A minibinder against a VanZ-like domain-containing protein

The binder covered a mostly helical, largely hydrophobic surface, bordered by polar and charged side chains, on a VanZ-like domain-containing protein from Ornithinimicrobium sp. CNJ-824. The starting design had 66 residues, forming two helices joined by a loop. All structures were computed, and each change in binding reflects how a structure prediction model scored the mutant's interface, with nothing measured.

Target: MVPVGTGTLYQWWLVQDVVRYDNLQHAVGFGVVGRATWEALGRRLAPPPGARAAVAWWVVVLGAGAFGALNEVVEWVLTLTLETTRVGGYDNTARDLLANLVGGVLVGGASAWEVRRGERVAGRPPGAAG

Starting design: DEEERRRRRRRRRRRLFLGAVRAINSPDLEDARRAGDATPEQARRALRIIDPVFEPAADILDAIDA

Every replacement was made in the binder. Each mutant was built from and compared with the parent, meaning the best design up to that point.

1. Leucine in place of both Arg13 and Ile64 was predicted to impair binding severely. In the parent, Arg13 in the first helix lay against target Ala36 and Ala40. Ile64, at the end of the second, packed against target Leu41 and Arg44 and made a backbone hydrogen bond to the latter. The mutant could not be placed reliably on the target, and neither replacement could be blamed individually.

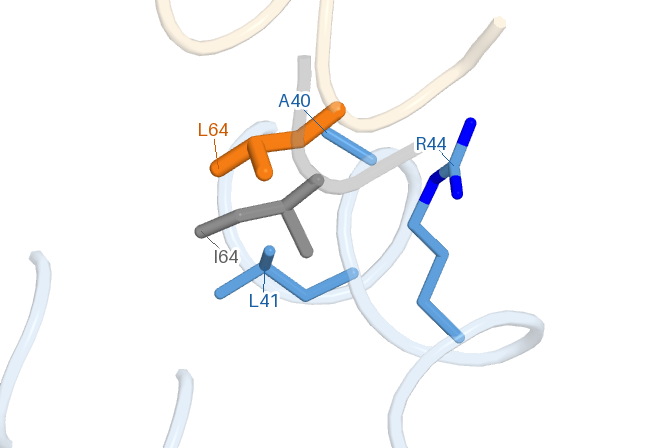
Leucine in place of Ile64 near target Ala40, Leu41 and Arg44, with the old side chain gray, the new one orange and target residues blue. The close-ups each come from a single predicted structure, whose polar contacts are dashed; the discussion ignores those that don't recur across predictions.

2. With glycine in place of Arg13 and methionine in place of Leu61, the mutant underperformed in silico. Leu61 had rested on target Thr37 and Ala40, but the new complex was too uncertain to interpret. Glycine removes the side chain and tends to destabilize helices, a plausible cause, although the methionine may have contributed.

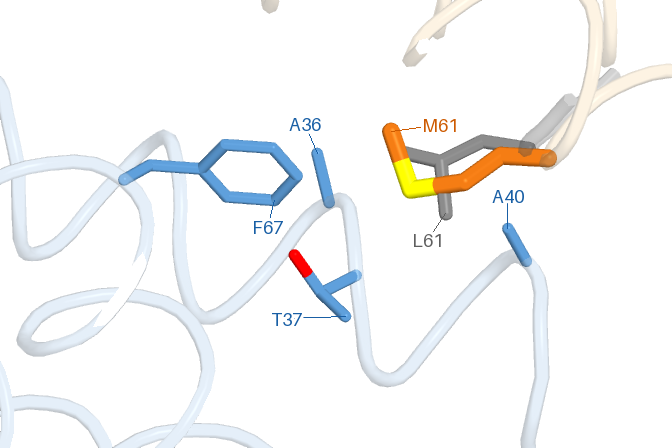
Methionine in place of Leu61, with target Ala36, Thr37, Ala40 and Phe67.

3. Threonine in place of Arg13 was expected to hurt. Again no dependable binding arrangement emerged, this time after a single replacement. All three substitutes at this position were shorter and uncharged, suggesting that arginine's reach across target Ala36 and Ala40, or its charge, helped to seat the first helix.

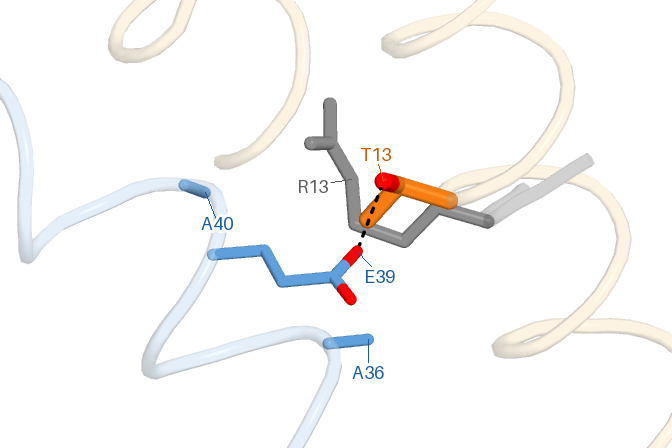
Threonine in place of Arg13, with target Ala36, Glu39 and Ala40.

4. A mutant with arginine in place of Ala20 and Ile64, and alanine in place of Asn25, was far inferior by the score. Ala20 had sat against target Gly29, and Asn25 had hydrogen-bonded to target Asn71. The model found no trustworthy placement. Crowding at position 20, loss of the hydrogen bond, or a positive charge beside target Arg44 could each have been responsible.

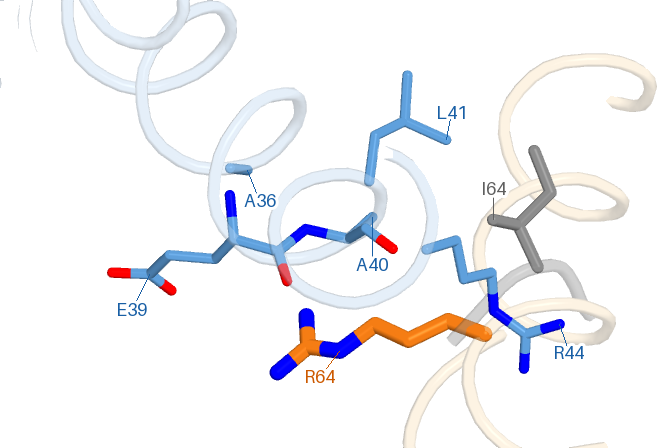
Arginine in place of Ile64, with target Ala36, Glu39, Ala40, Leu41 and Arg44.

5. Tyrosine in place of Arg6 was predicted to be harmful. Arg6 had placed a positive charge near target Arg43, whereas tyrosine packed against that residue and hydrogen-bonded to it. Binder Asp37 also gained a salt bridge to target Arg86, and binder Gln42 reached target Leu82. These apparently favorable contacts did not explain the result, and the starting design remained the parent.

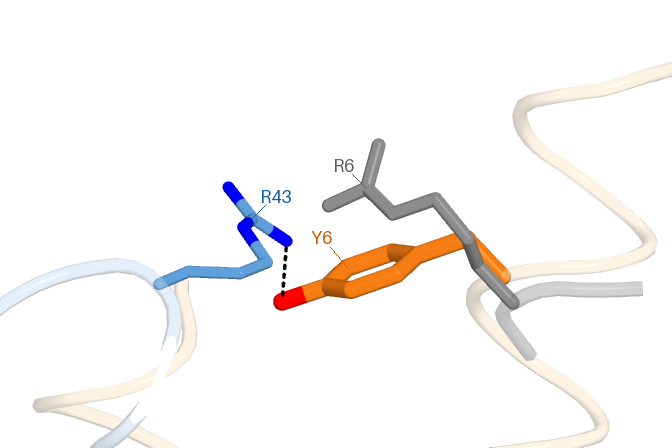
Tyrosine in place of Arg6, with target Arg43.

6. Histidine in place of Pro27, isoleucine in place of Ala38 and phenylalanine in place of Ala57 were together predicted to improve binding greatly. Pro27 had only grazed target Gln25; histidine packed against it and hydrogen-bonded to target Asp22. In the loop, Ile38 brushed target Leu82, where alanine had made no lasting contact. Phe57 in the second helix kept alanine's contact with target Phe67 and added Leu70, as suits a large ring on a hydrophobic patch. Elsewhere, binder Asp28 gained a hydrogen bond to target His26 but neared the like-charged Asp96, and binder Arg45 left target Leu82. The credit could not be divided, and all three replacements passed into the new parent.

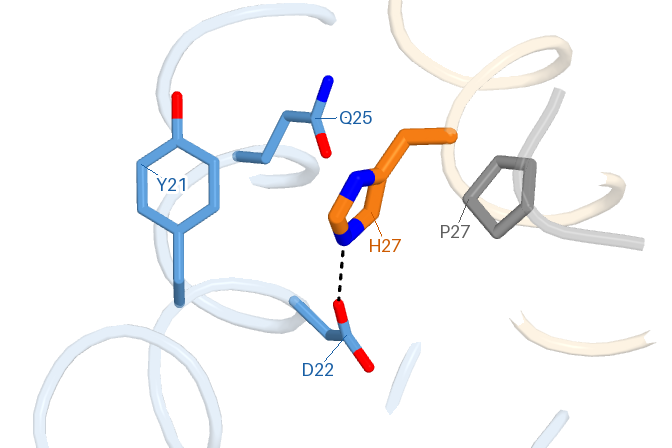
Histidine in place of Pro27, with target Tyr21, Asp22 and Gln25.

7. The mutant with valine in place of Ile24 outperformed its parent in silico. This first-helix position still contacted target His26 and Phe30 but exchanged Gly29 for Gln25. Binder Asp28 now packed against target His26, and the binder's loop met target Thr84 and Val87 while losing a salt bridge to Arg86. Being one carbon smaller, valine may have let the helix settle more comfortably. This mutant became the parent.

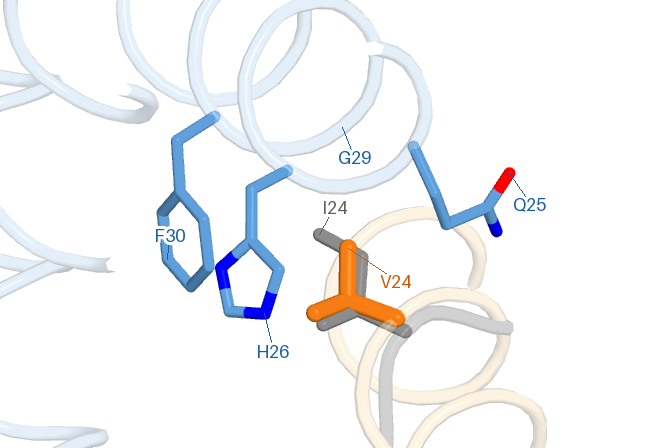
Valine in place of Ile24, with target Gln25, His26, Gly29 and Phe30.

8. Methionine in place of Arg45 was predicted to be harmless, though of no benefit. Neither side chain engaged the target consistently from this second-helix position, which probably explained why the charge was dispensable. Binder Asp37 lost its contact with target Val87, and the parent was retained.

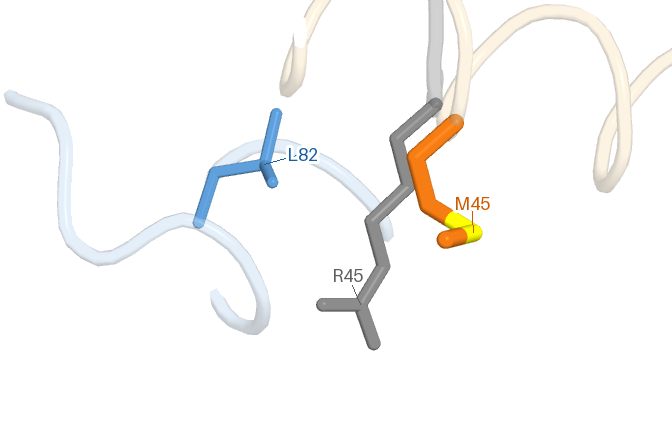
Methionine in place of Arg45, with target Leu82.

9. Glycine in place of Asp65 was expected neither to help nor to hurt. Near the binder's C-terminus, the aspartate had packed against target Ala40 and formed a salt bridge with Arg43; glycine offered only a backbone hydrogen bond to Arg43. Binder His27 also lost its hydrogen bond to target Asp22. A new salt bridge from binder Arg12 to target Glu39 may have compensated. The glycine was not kept.

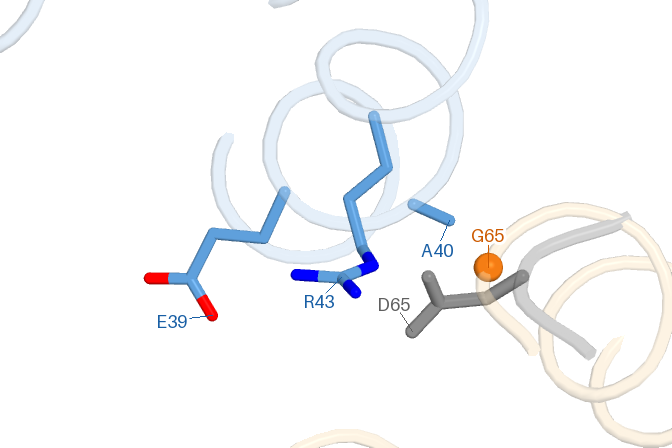
Glycine in place of Asp65, with target Glu39, Ala40 and Arg43.

10. Predicted binding was essentially unchanged with isoleucine in place of Leu16. Both isomers only skimmed target Val32 from the first helix, so their different branching presumably mattered little. The parent stayed as it was.

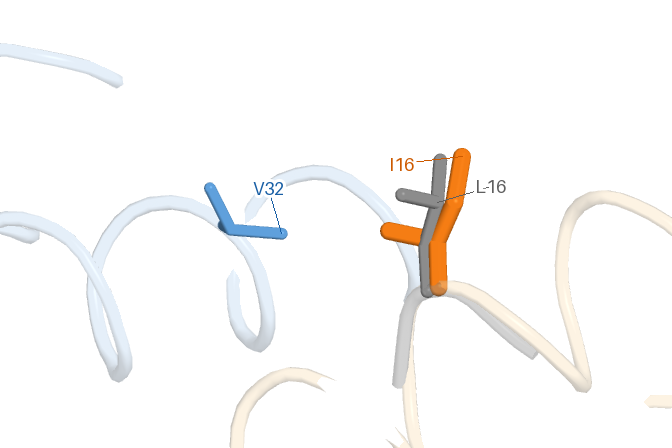
Isoleucine in place of Leu16, with target Val32.

11. Isoleucine in place of Ala32, alanine in place of Arg45 and leucine in place of Ile50 gave a mutant level with the parent by the score. Positions 32 and 45 made no persistent target contact before or after. Leu50 preserved the contact with target Leu78 and added Val74, while binder Leu61 slipped off target Thr37 and binder Asp37 off Val87. Hydrophobic packing seemed to have been redistributed without net gain, and none of the three was adopted.

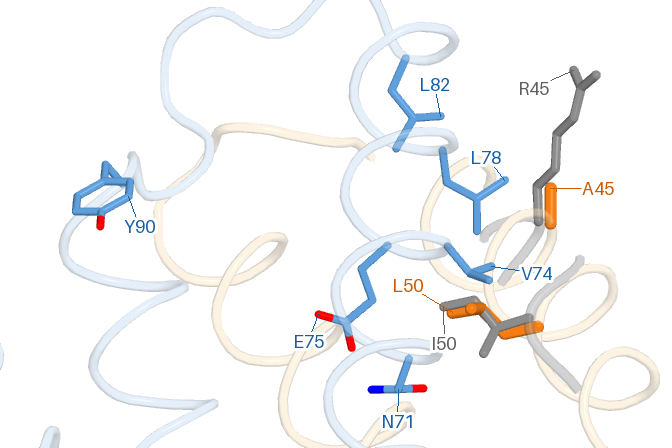
Leucine in place of Ile50 and alanine in place of Arg45, with target Asn71, Val74, Glu75, Leu78, Leu82 and Tyr90.

12. Tyrosine in place of both Arg9 and His27, with histidine in place of Asp65, was predicted to impair binding. Tyr9 traded a like-charge approach to target Arg43 for packing and a hydrogen bond with Glu39. Tyr27 lay against target Asp22 and Gln25 but lacked histidine's hydrogen bond to Asp22 and its contact with Tyr21. His65 kept target Ala40 but lost the salt bridge to Arg43. Mutant 9 had shed the same two polar bonds without penalty, so their loss alone was an incomplete explanation. The mutant was discarded.

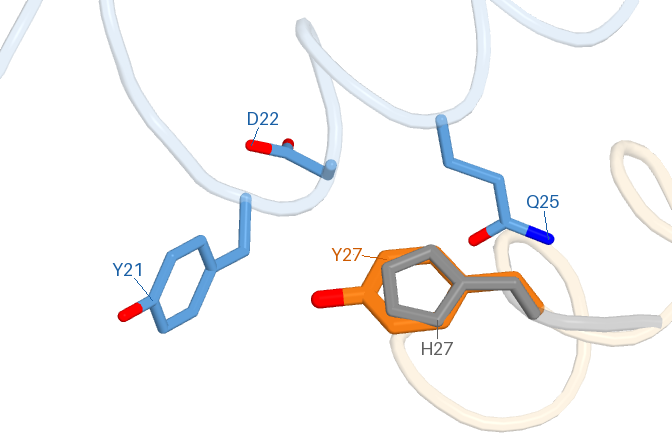
Tyrosine in place of His27, with target Tyr21, Asp22 and Gln25.

13. With threonine in place of both Leu16 and Ile38, the mutant matched its parent in silico. Position 16 remained in marginal contact with target Val32, while the loop's packing against target Thr84 dwindled to a light touch. Neither position appeared to need a large hydrophobic side chain, but the parent was unchanged.

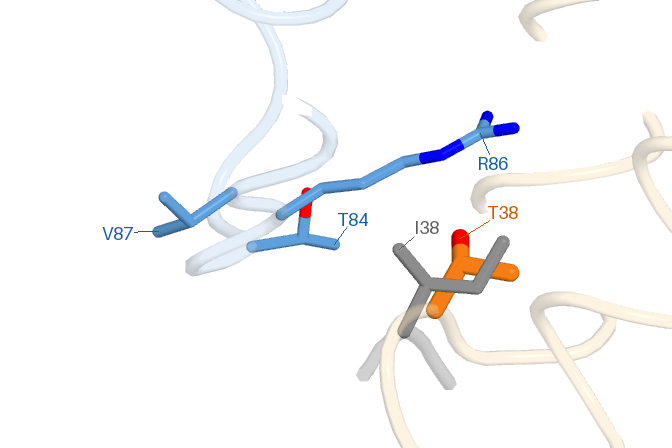
Threonine in place of Ile38, with target Thr84, Arg86 and Val87.

14. Serine in place of Ala46, combined with phenylalanine in place of Leu61, was expected to help. Like alanine, Ser46 scarcely reached target Leu78 and Leu82. Phe61 retained leucine's contacts with target Thr37 and Ala40 and extended to Phe67, joining binder Phe17 and Phe57 around that ring. Binder Asp37 exchanged its contact with target Val87 for a backbone hydrogen bond to Thr85, and binder Asp65 left target Ala40. The added aromatic packing was the likelier cause, though it was not tested alone. Both replacements were carried forward.

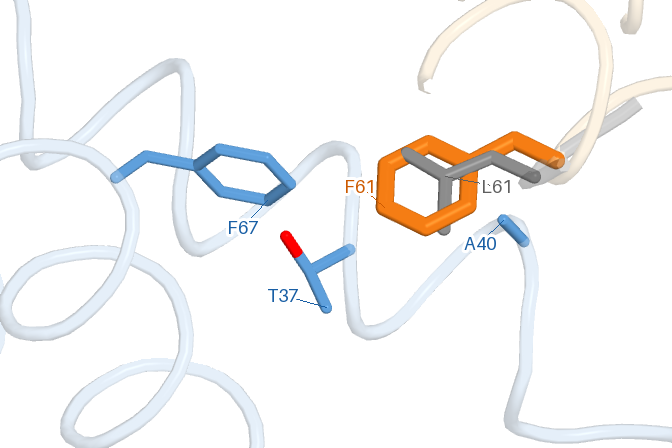
Phenylalanine in place of Leu61, with target Thr37, Ala40 and Phe67.

15. Glutamate in place of Arg11 was predicted to be neutral. Neither residue made a sustained target contact, probably the reason this first-helix position tolerated a charge reversal. Binder Asp65 lost a backbone hydrogen bond to target Arg43 at no evident cost, and the parent was kept.

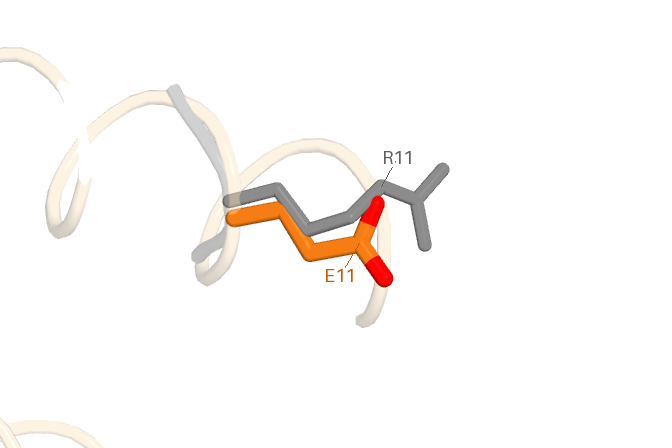
Glutamate in place of Arg11, with no target residue near enough to be drawn.

16. Tyrosine in place of Phe17 and asparagine in place of Asp28 left the mutant neither superior nor inferior by the score. Tyr17 reproduced phenylalanine's packing against target Val33, Ala36 and Phe67. Asn28 removed a negative charge near target Asp22, Glu75 and Asp96 and kept the hydrogen bond to His26, but no longer packed against it. Any electrostatic relief was evidently small or offset, and neither replacement was retained.

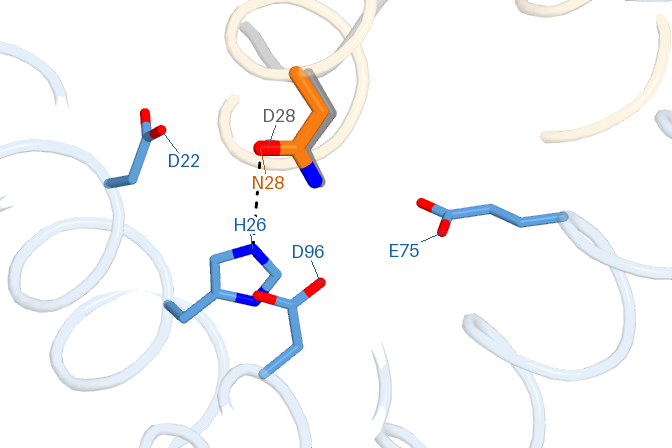
Asparagine in place of Asp28, with target Asp22, His26, Glu75 and Asp96.

The best design overall was mutant 14, which carried Val24, His27, Ile38, Ser46, Phe57 and Phe61. It had a confidently modelled interface and far outperformed the starting design in silico.

Final design: DEEERRRRRRRRRRRLFLGAVRAVNSHDLEDARRAGDITPEQARRSLRIIDPVFEPFADIFDAIDA

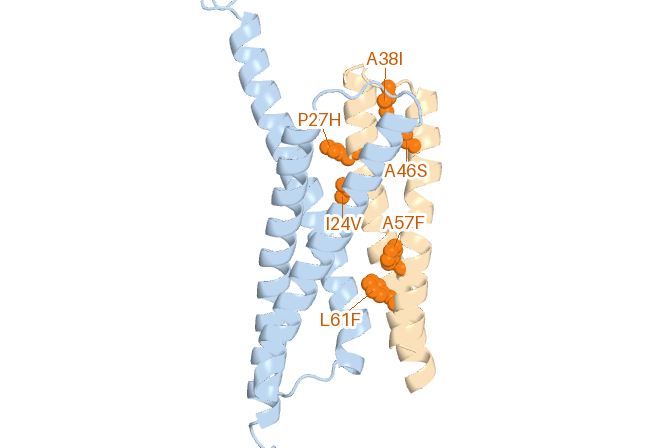
The whole final complex, with the target pale blue, the binder pale orange and side chains that differ from the start as orange spheres.

The predictions favored aromatic side chains at binder positions 17, 54, 57 and 61, surrounding target Phe67 and spreading onto Val33, Thr37 and Leu70, although Phe57 and Phe61 each arrived with other replacements. Aliphatic residues at 49, 50 and 53 continued this hydrophobic face over target Val74 and Leu78, and Ile64 covered target Leu41. In the first helix, the predictions favored arginine at 13 across target Ala36, Glu39 and Ala40, and valine over isoleucine at 24. The best design also kept a small Ala20 against target Gly29, Asn25 hydrogen-bonded to target Asn71, and His27 against target Tyr21 and Gln25.

The predictions argued against shorter, uncharged residues at 13 and tyrosine at 6, and less specifically against the combinations in mutants 4 and 12. Binder positions 11, 16, 32 and 45 accepted the substitutes tried without gain, and none of the mutants that relieved a like-charge pairing at 6, 9 or 28 improved predicted binding.